Redesigning a minibinder for a phasin domain protein

The target is a phasin domain-containing protein from Methylobacteriaceae, or possibly one domain of it.

Target sequence: MHSERAPHPHTQGTGNPAEARSAALTTWRTLAIDLPLRLAAETMRFTGRRLEEQAKHLASLARCGSLNEAVELQTTFVTKSLDDYRKEAATQLHDVRATAFAKVA

Starting binder: VSLLAVVFLVDGGFNFAVKVSIVRRYSDSSDPAEIAAKATYLLVQQTVYQYQIAKLLKELAEEIEEIAEEARRRRRRRRRRR

Predicted starting complex, target first:
Amino acid sequence: MHSERAPHPHTQGTGNPAEARSAALTTWRTLAIDLPLRLAAETMRFTGRRLEEQAKHLASLARCGSLNEAVELQTTFVTKSLDDYRKEAATQLHDVRATAFAKVA
Amino acid sequence: VSLLAVVFLVDGGFNFAVKVSIVRRYSDSSDPAEIAAKATYLLVQQTVYQYQIAKLLKELAEEIEEIAEEARRRRRRRRRRR
Repeated sequence: MHSERAPHPHTQGTGNPAEARSAALTTWRTLAIDLPLRLAAETMRFTGRRLEEQAKHLASLARCGSLNEAVELQTTFVTKSLDDYRKEAATQLHDVRATAFAKVA
Repeated sequence: VSLLAVVFLVDGGFNFAVKVSIVRRYSDSSDPAEIAAKATYLLVQQTVYQYQIAKLLKELAEEIEEIAEEARRRRRRRRRRR
């Protein structure tokens, strides 16, 4: 396995072995540090959206006048909730794939 | 994934509490047979809901692990070729 300390013309970019190691370390930091932080930030945004839906739902229930209407509102809320989780799972999977394979070189 | 699972558990607790509140709010003003039927419906709905989300989160975790394994394989292959 060649060390990048032996400078030669086909070394990456500026021809500096330290830059090749720095690029590899940056890739490692992207996968090990940035991806968990990106997912955490997305989860926090999703939590905010779920809380807003909960607040809207409570407001609707406060205006509700019958058991049948309340059950219908609850059913609609559950259906929306399920759809929201499906979309969020797809979003997080997309973010993982984009981050994991973003470095092509 | 574990953060999303925590959000799901909290969100699921909210959902259950609202269902209990609906049953209690209308229990005095509704026929006892009707309130029992609606309470049963909401309980089944909660069970199905939690199962579907838990399955979704399990599948998400499995796919993320597969991506991580593929990324590690690509890293090993690059090292061997160097």

Every structure and every effect on binding here is computed by a model rather than measured.

The first step is Glu63→Met in the binder's second helix, where the glutamate touches target Leu93 and forms a salt bridge with target Arg97. The predicted effect is neutral, so the starting binder remains the working design. Methionine keeps only the Leu93 contact, suggesting that the salt bridge is dispensable.

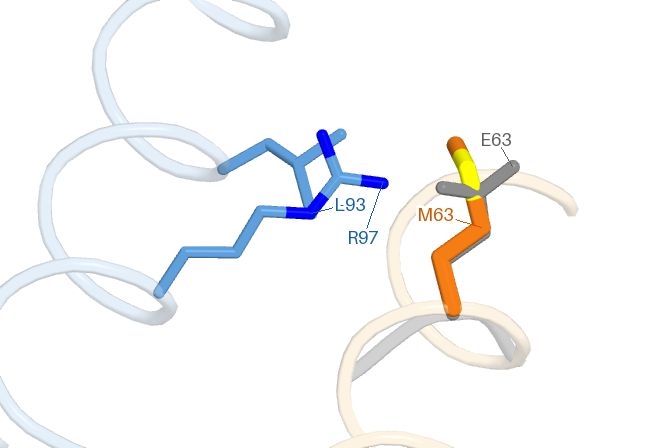
Glu63→Met beside target Leu93 and Arg97, with the old side chain gray, the new one orange and target residues blue. Dashes in these pictures mark polar contacts in a single prediction; the discussion ignores those that don't recur across predictions.

In the first helix, Ile22→Tyr replaces a side chain nestled against target Leu61, Ala70 and Gln74. The variant is far less likely to bind, by the model, and is discarded. It cannot be placed reliably on the target, perhaps because the ring is too bulky here.

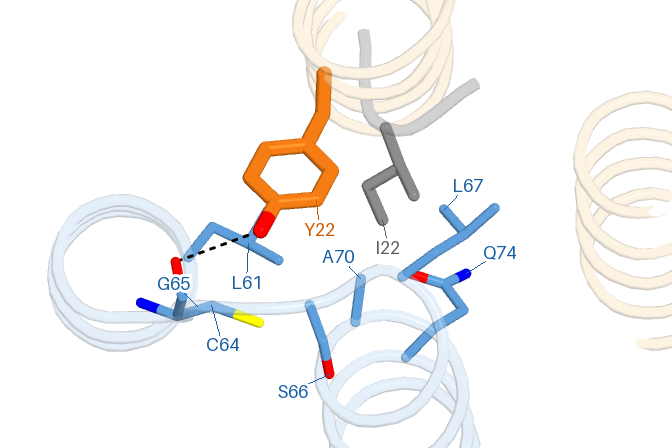
Ile22→Tyr near target Leu61, Ala70 and Gln74.

Tyr26→Thr removes a ring that covers target Gly65, Ser66, Leu67 and Ala70 and hydrogen-bonds to the Cys64 backbone. It underperforms badly in silico. Threonine reaches only Leu67, and binder Arg25 loses its own bond to Cys64. This target loop probably needs a broader partner.

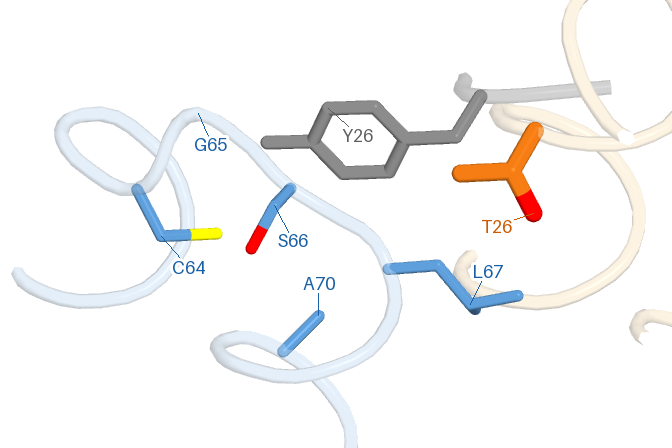
Tyr26→Thr beside target Cys64 through Leu67, and Ala70.

Next comes Leu3→Ile + Leu60→Val + Arg74→His + Arg75→Met. Leu3 touches target Ala40 and Thr43, Leu60 meets target Ala89 and Leu93, Arg74 meets target Phe101, and Arg75 grazes target Trp28. The predicted effect is negative. Val60 retains its partners and Met75 settles against Trp28, but Ile3 loses Ala40 and His74 leaves Phe101. Those losses may matter, though no change is isolated.

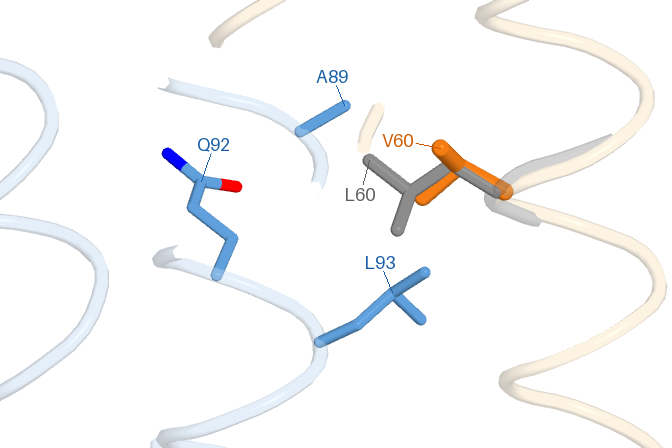
Leu60→Val near target Ala89, Gln92 and Leu93.

Leu42→Phe enlarges a second-helix residue lying against target Val71 and Gln74. By the score it is a tie, and leucine stays. The ring meets the same partners, so extra bulk seems to add nothing.

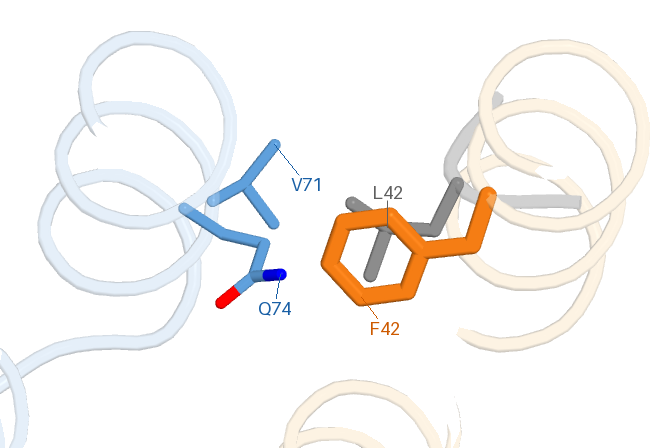
Leu42→Phe beside target Val71 and Gln74.

In Phe8→Trp + Asn15→Tyr + Val18→Leu + Arg74→Ile, the old residues respectively touch target Tyr85, hydrogen-bond to target Gln74, skim the patch around target Leu58 and Leu61, and meet target Phe101. The result is far inferior by the score. Trp8 and Ile74 keep their partners, Leu18 presses closer, and Tyr15 meets target Gln74 and Val78, while binder Lys19 loses Gln74. Crowding along the first helix is one possible cause.

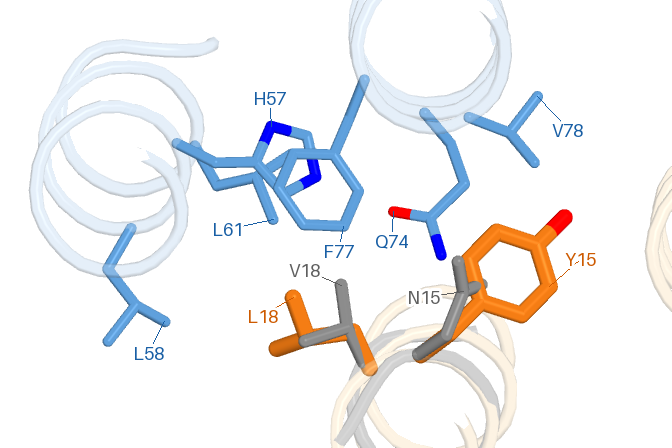
Asn15→Tyr + Val18→Leu near target Leu58, Leu61, Gln74 and Val78.

Asp11→Ile + Leu56→Phe + Glu70→Phe + Arg82→Lys follows. Asp11 forms a salt bridge with target Arg50 and hydrogen bonds with target Gln54 and Tyr85. Leu56 touches target Tyr85, Arg86 and Ala89, Glu70 meets target Phe101, and Arg82 has no lasting partner. The predicted effect is strongly negative, and no dependable complex emerges. Isoleucine cannot supply Asp11's polar bonds, a plausible but unproven explanation.

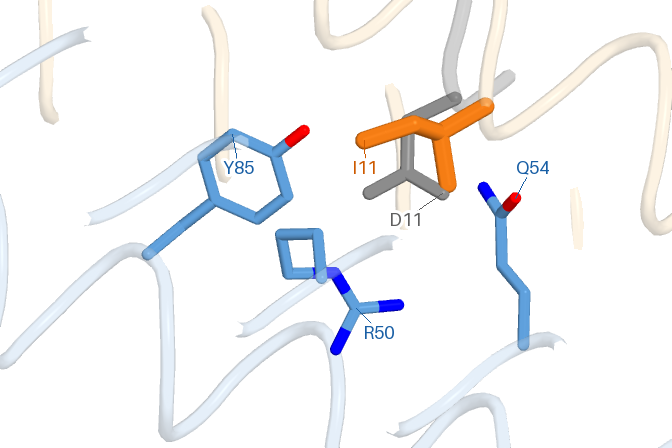
Asp11→Ile near target Arg50, Gln54 and Tyr85, with the variant overlaid on the earlier design's pose.

Leu3→Tyr + Ile22→Val + Tyr49→Arg + Ile67→Ser revisits the contacts around target Thr43 and Leu61. It also alters Tyr49, against target Val78 and Ser81, and Ile67, against target Val96, Arg97 and Phe101. Binding becomes much less likely, by the model. The binder's placement is uncertain, so contacts cannot explain why.

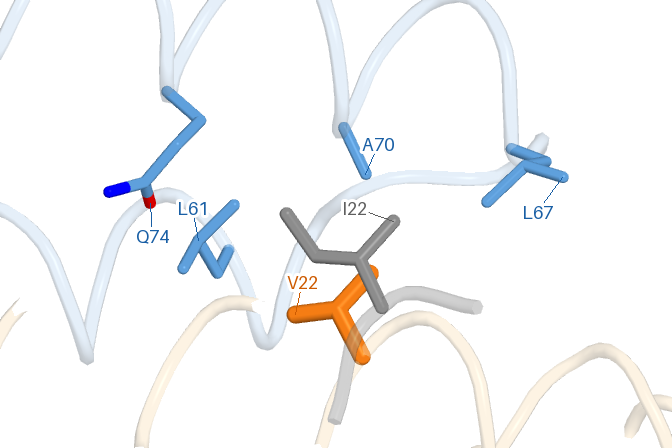
Ile22→Val near target Leu61, Leu67, Ala70 and Gln74.

Phe8→Met + Asn15→Asp + Glu63→Gln + Arg79→His changes the partners of target Tyr85, Gln74, Leu93 and Arg97, plus a free arginine. It performs about equally in silico and is not kept. Met8 still touches Tyr85, Asp15 bonds to Gln74 and Gln63 meets Leu93, so the replacements appear to do similar jobs.

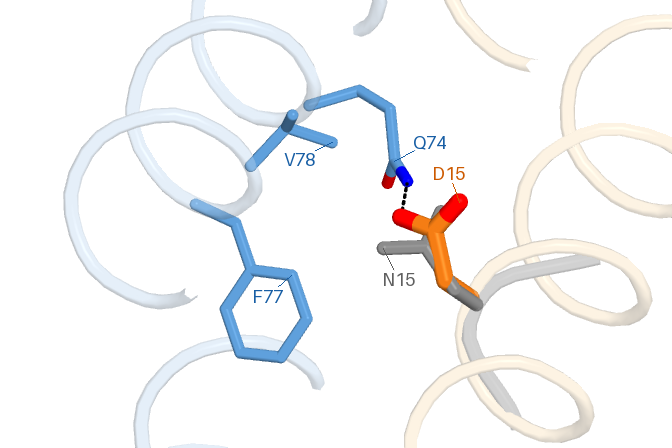
Asn15→Asp beside target Gln74, Phe77 and Val78.

Asp11→Glu lengthens the acid that links target Arg50, Gln54 and Tyr85. Predicted binding hardly moves, and aspartate stays. Glutamate preserves the salt bridge and hydrogen bonds, which suggests that the site accepts either length.

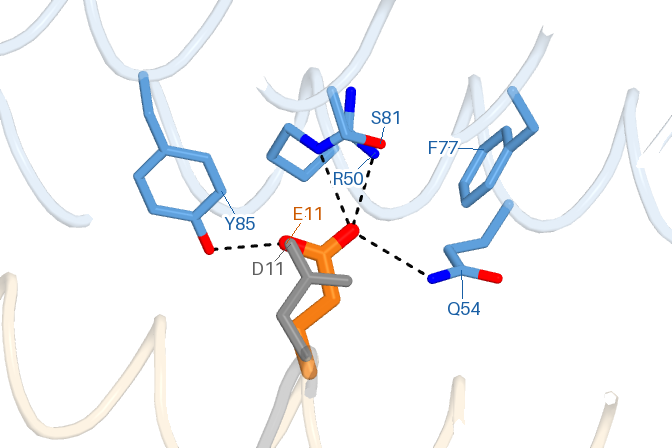
Asp11→Glu among target Arg50, Gln54 and Tyr85.

Tyr26→Phe takes the hydroxyl off the residue that covers the target loop and bonds to its Cys64 backbone. The variant outperforms in silico and becomes the working design. The hydrogen bond goes, but the ring still covers target Gly65, Ser66, Leu67 and Ala70, and binder Leu4 gains target Tyr85. Together with the threonine result, this suggests that the ring is the useful part.

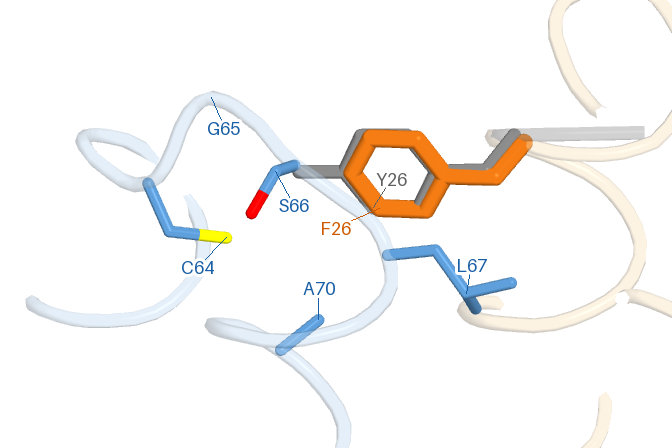
Tyr26→Phe beside target Cys64 through Leu67, and Ala70.

Gln52→Glu puts a charge on a second-helix residue touching target Leu82. It is expected neither to help nor to hurt, and is set aside. Glutamate only brushes target Leu82 and Arg86, forming no salt bridge that might reward the charge.

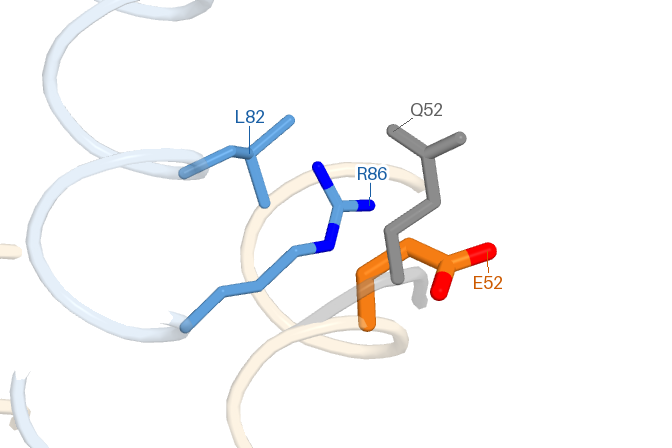
Gln52→Glu near target Leu82 and Arg86.

Ser30→Asn + Gln52→Glu + Ile53→Val + Ala68→Leu repeats that change with others. Ser30, in the binder's loop, grazes target Leu67, Ile53 touches target Leu82 and Tyr85, and Ala68 has no stable partner. The predicted effect is positive, and all four enter the working design. Asn30 rests against Leu67, Glu52 touches Leu82, Val53 keeps only Tyr85, and Leu68 skims target Leu31, Leu35 and Val96. Since Glu52 was neutral alone, the gain probably involves the others, but none can be singled out.

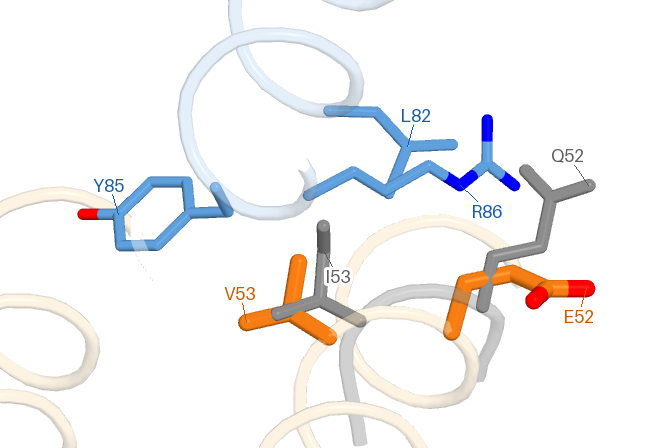
Gln52→Glu + Ile53→Val near target Leu82, Tyr85 and Arg86.

Asp11→Glu returns on this new background, where the aspartate still engages target Arg50, Gln54 and Tyr85. The designs are level by the score, so aspartate remains. As before, glutamate keeps those bonds while binder Asn15 switches from target Gln74 to Gln54, apparently an even trade.

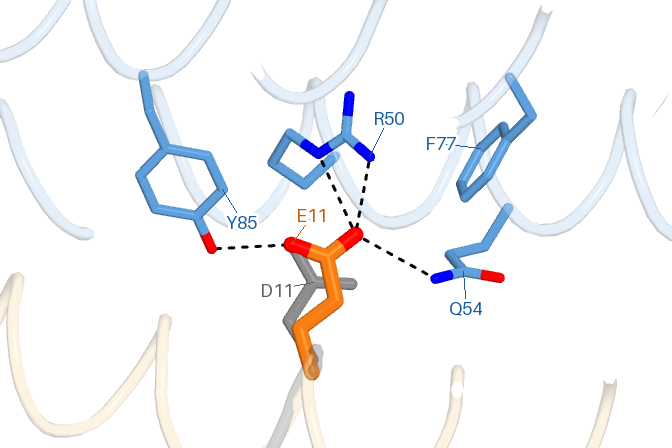
Asp11→Glu with target Arg50, Gln54, Phe77 and Tyr85.

Asp11→Ala + Phe14→Leu + Val18→Ala + Arg78→Met removes that same acid. Phe14 lies against target Gln54 and Leu58, Val18 skims the neighboring surface, and Arg78 is free. The combination is expected to hurt. Ala11 merely touches Gln54, Leu14 keeps only Leu58, and binder Leu3 loses its contacts. Both the missing polar bonds and the smaller side chains may contribute.

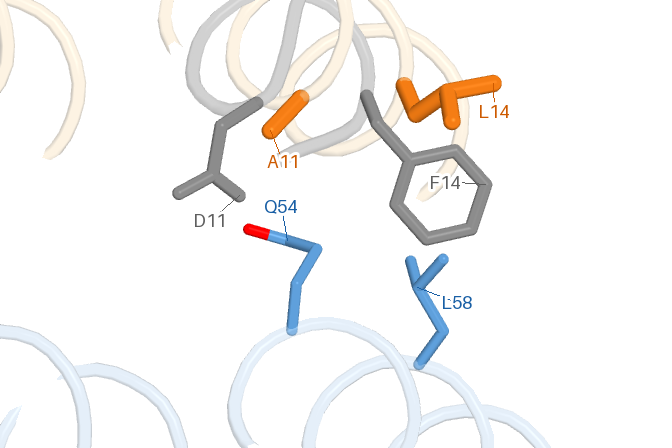
Asp11→Ala + Phe14→Leu near target Gln54 and Leu58, with the old binder overlaid on the new pose.

Leu3→Lys + Asn15→His + Phe26→Leu + Tyr41→Gly alters the partners of target Ala40, Thr43, Gln74 and the loop, along with Tyr41, which touches target Val71 and hydrogen-bonds to target Thr75. It underperforms by a wide margin in silico. Lys3 makes only faint contact, His15 shifts to target Gln54, His57 and Phe77, Leu26 covers just target Ser66 and Leu67, and Gly41 holds nothing. Thinner packing is a likely cause.

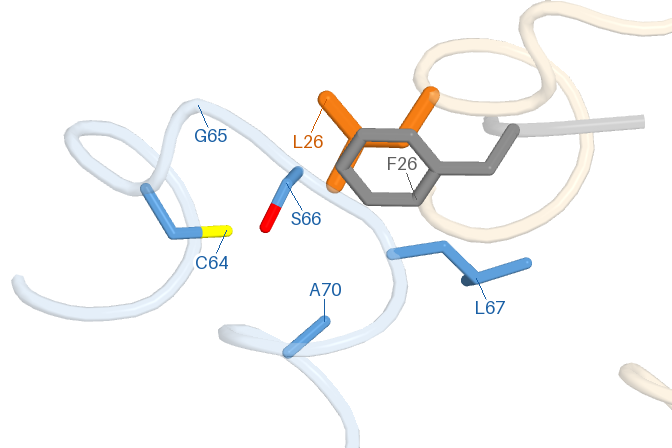
Phe26→Leu beside target Cys64 through Leu67, and Ala70.

Glu34→Lys reverses a charge resting against target Leu67. The model finds binding about as likely, and the change is dropped. Binder Lys38 loses its bond to target Asn68, but the new lysine still touches Leu67, a contact that seems indifferent to the sign of the charge.

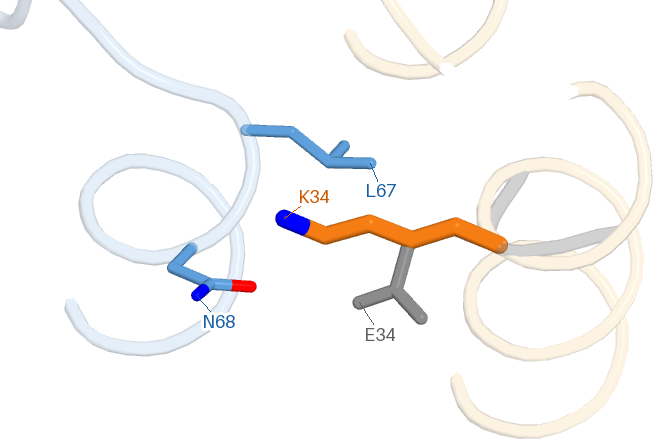
Glu34→Lys near target Leu67 and Asn68.

In Ile35→Val + Glu63→Gln + Ile64→Val + Arg74→Lys, Ile35 grazes target Leu67 while the others touch target Leu93, Val96 and Phe101, respectively. The predicted effect is negligible, and none is adopted. Contacts persist, although Lys74 only brushes Phe101, as might be expected of such conservative swaps.

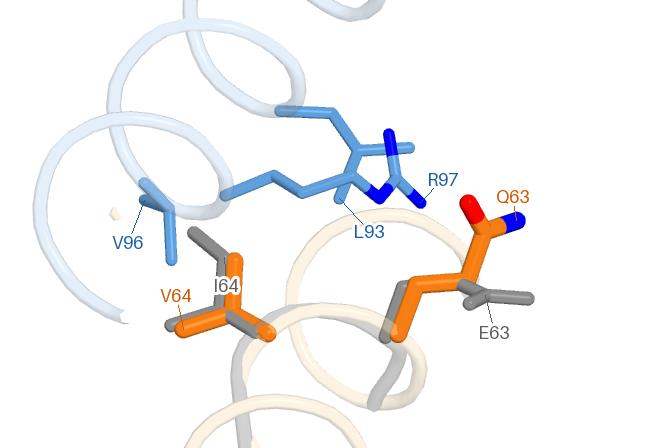
Glu63→Gln + Ile64→Val near target Leu93, Val96 and Arg97.

Another step combines Val7→Phe + Phe14→Asn + Gln45→Leu + Glu70→Trp. Val7 touches target Phe46, Phe14 covers target Gln54 and Leu58, Gln45 bonds to target Thr75 beside Val78, and Glu70 meets target Phe101. The variant is inferior by the score. Phe7 additionally reaches target Thr47, Arg50 and Leu51, and Trp70 keeps Phe101, but Asn14 loses Leu58 and Leu45 gives up the hydrogen bond. These losses may outweigh the added packing.

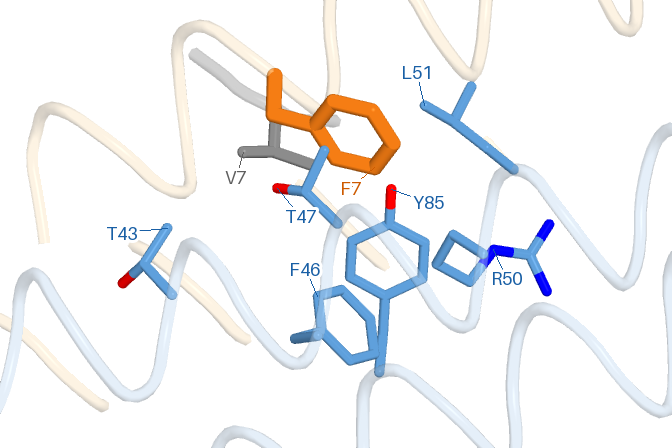
Val7→Phe near target Phe46, Thr47, Arg50 and Leu51.

The best design overall, predicted to bind better than the start, carries Tyr26→Phe + Ser30→Asn + Gln52→Glu + Ile53→Val + Ala68→Leu: VSLLAVVFLVDGGFNFAVKVSIVRRFSDSNDPAEIAAKATYLLVQQTVYQYEVAKLLKELAEEIEEILEEARRRRRRRRRRR

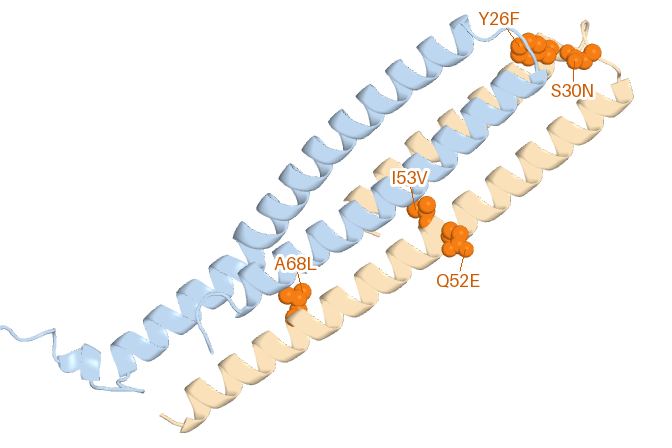
The final complex, with the target pale blue, the binder pale orange and the changed side chains as orange spheres.

The predictions favor two binder helices with extensive nonpolar packing and a few well-placed polar groups. The clearest preferences lie around the target's Cys64 to Ser66 loop: an aromatic ring at binder position 26, preferably phenylalanine, and isoleucine rather than tyrosine at 22. At binder position 11, either acid serves target Arg50, Gln54 and Tyr85. Combined changes suggest, less firmly, keeping that acid along with binder Leu3, Phe14, Tyr41 and Gln45.

Further along, binder Tyr49, Leu56, Leu60 and Ile67 line the target from Val78 to Phe101, though their individual worth is untested. Binder positions 34, 42 and 63 tolerate the substitutions tried. The predictions argue against a small side chain at 26, a bulky ring at 22 and, tentatively, enlarging several first-helix residues at once.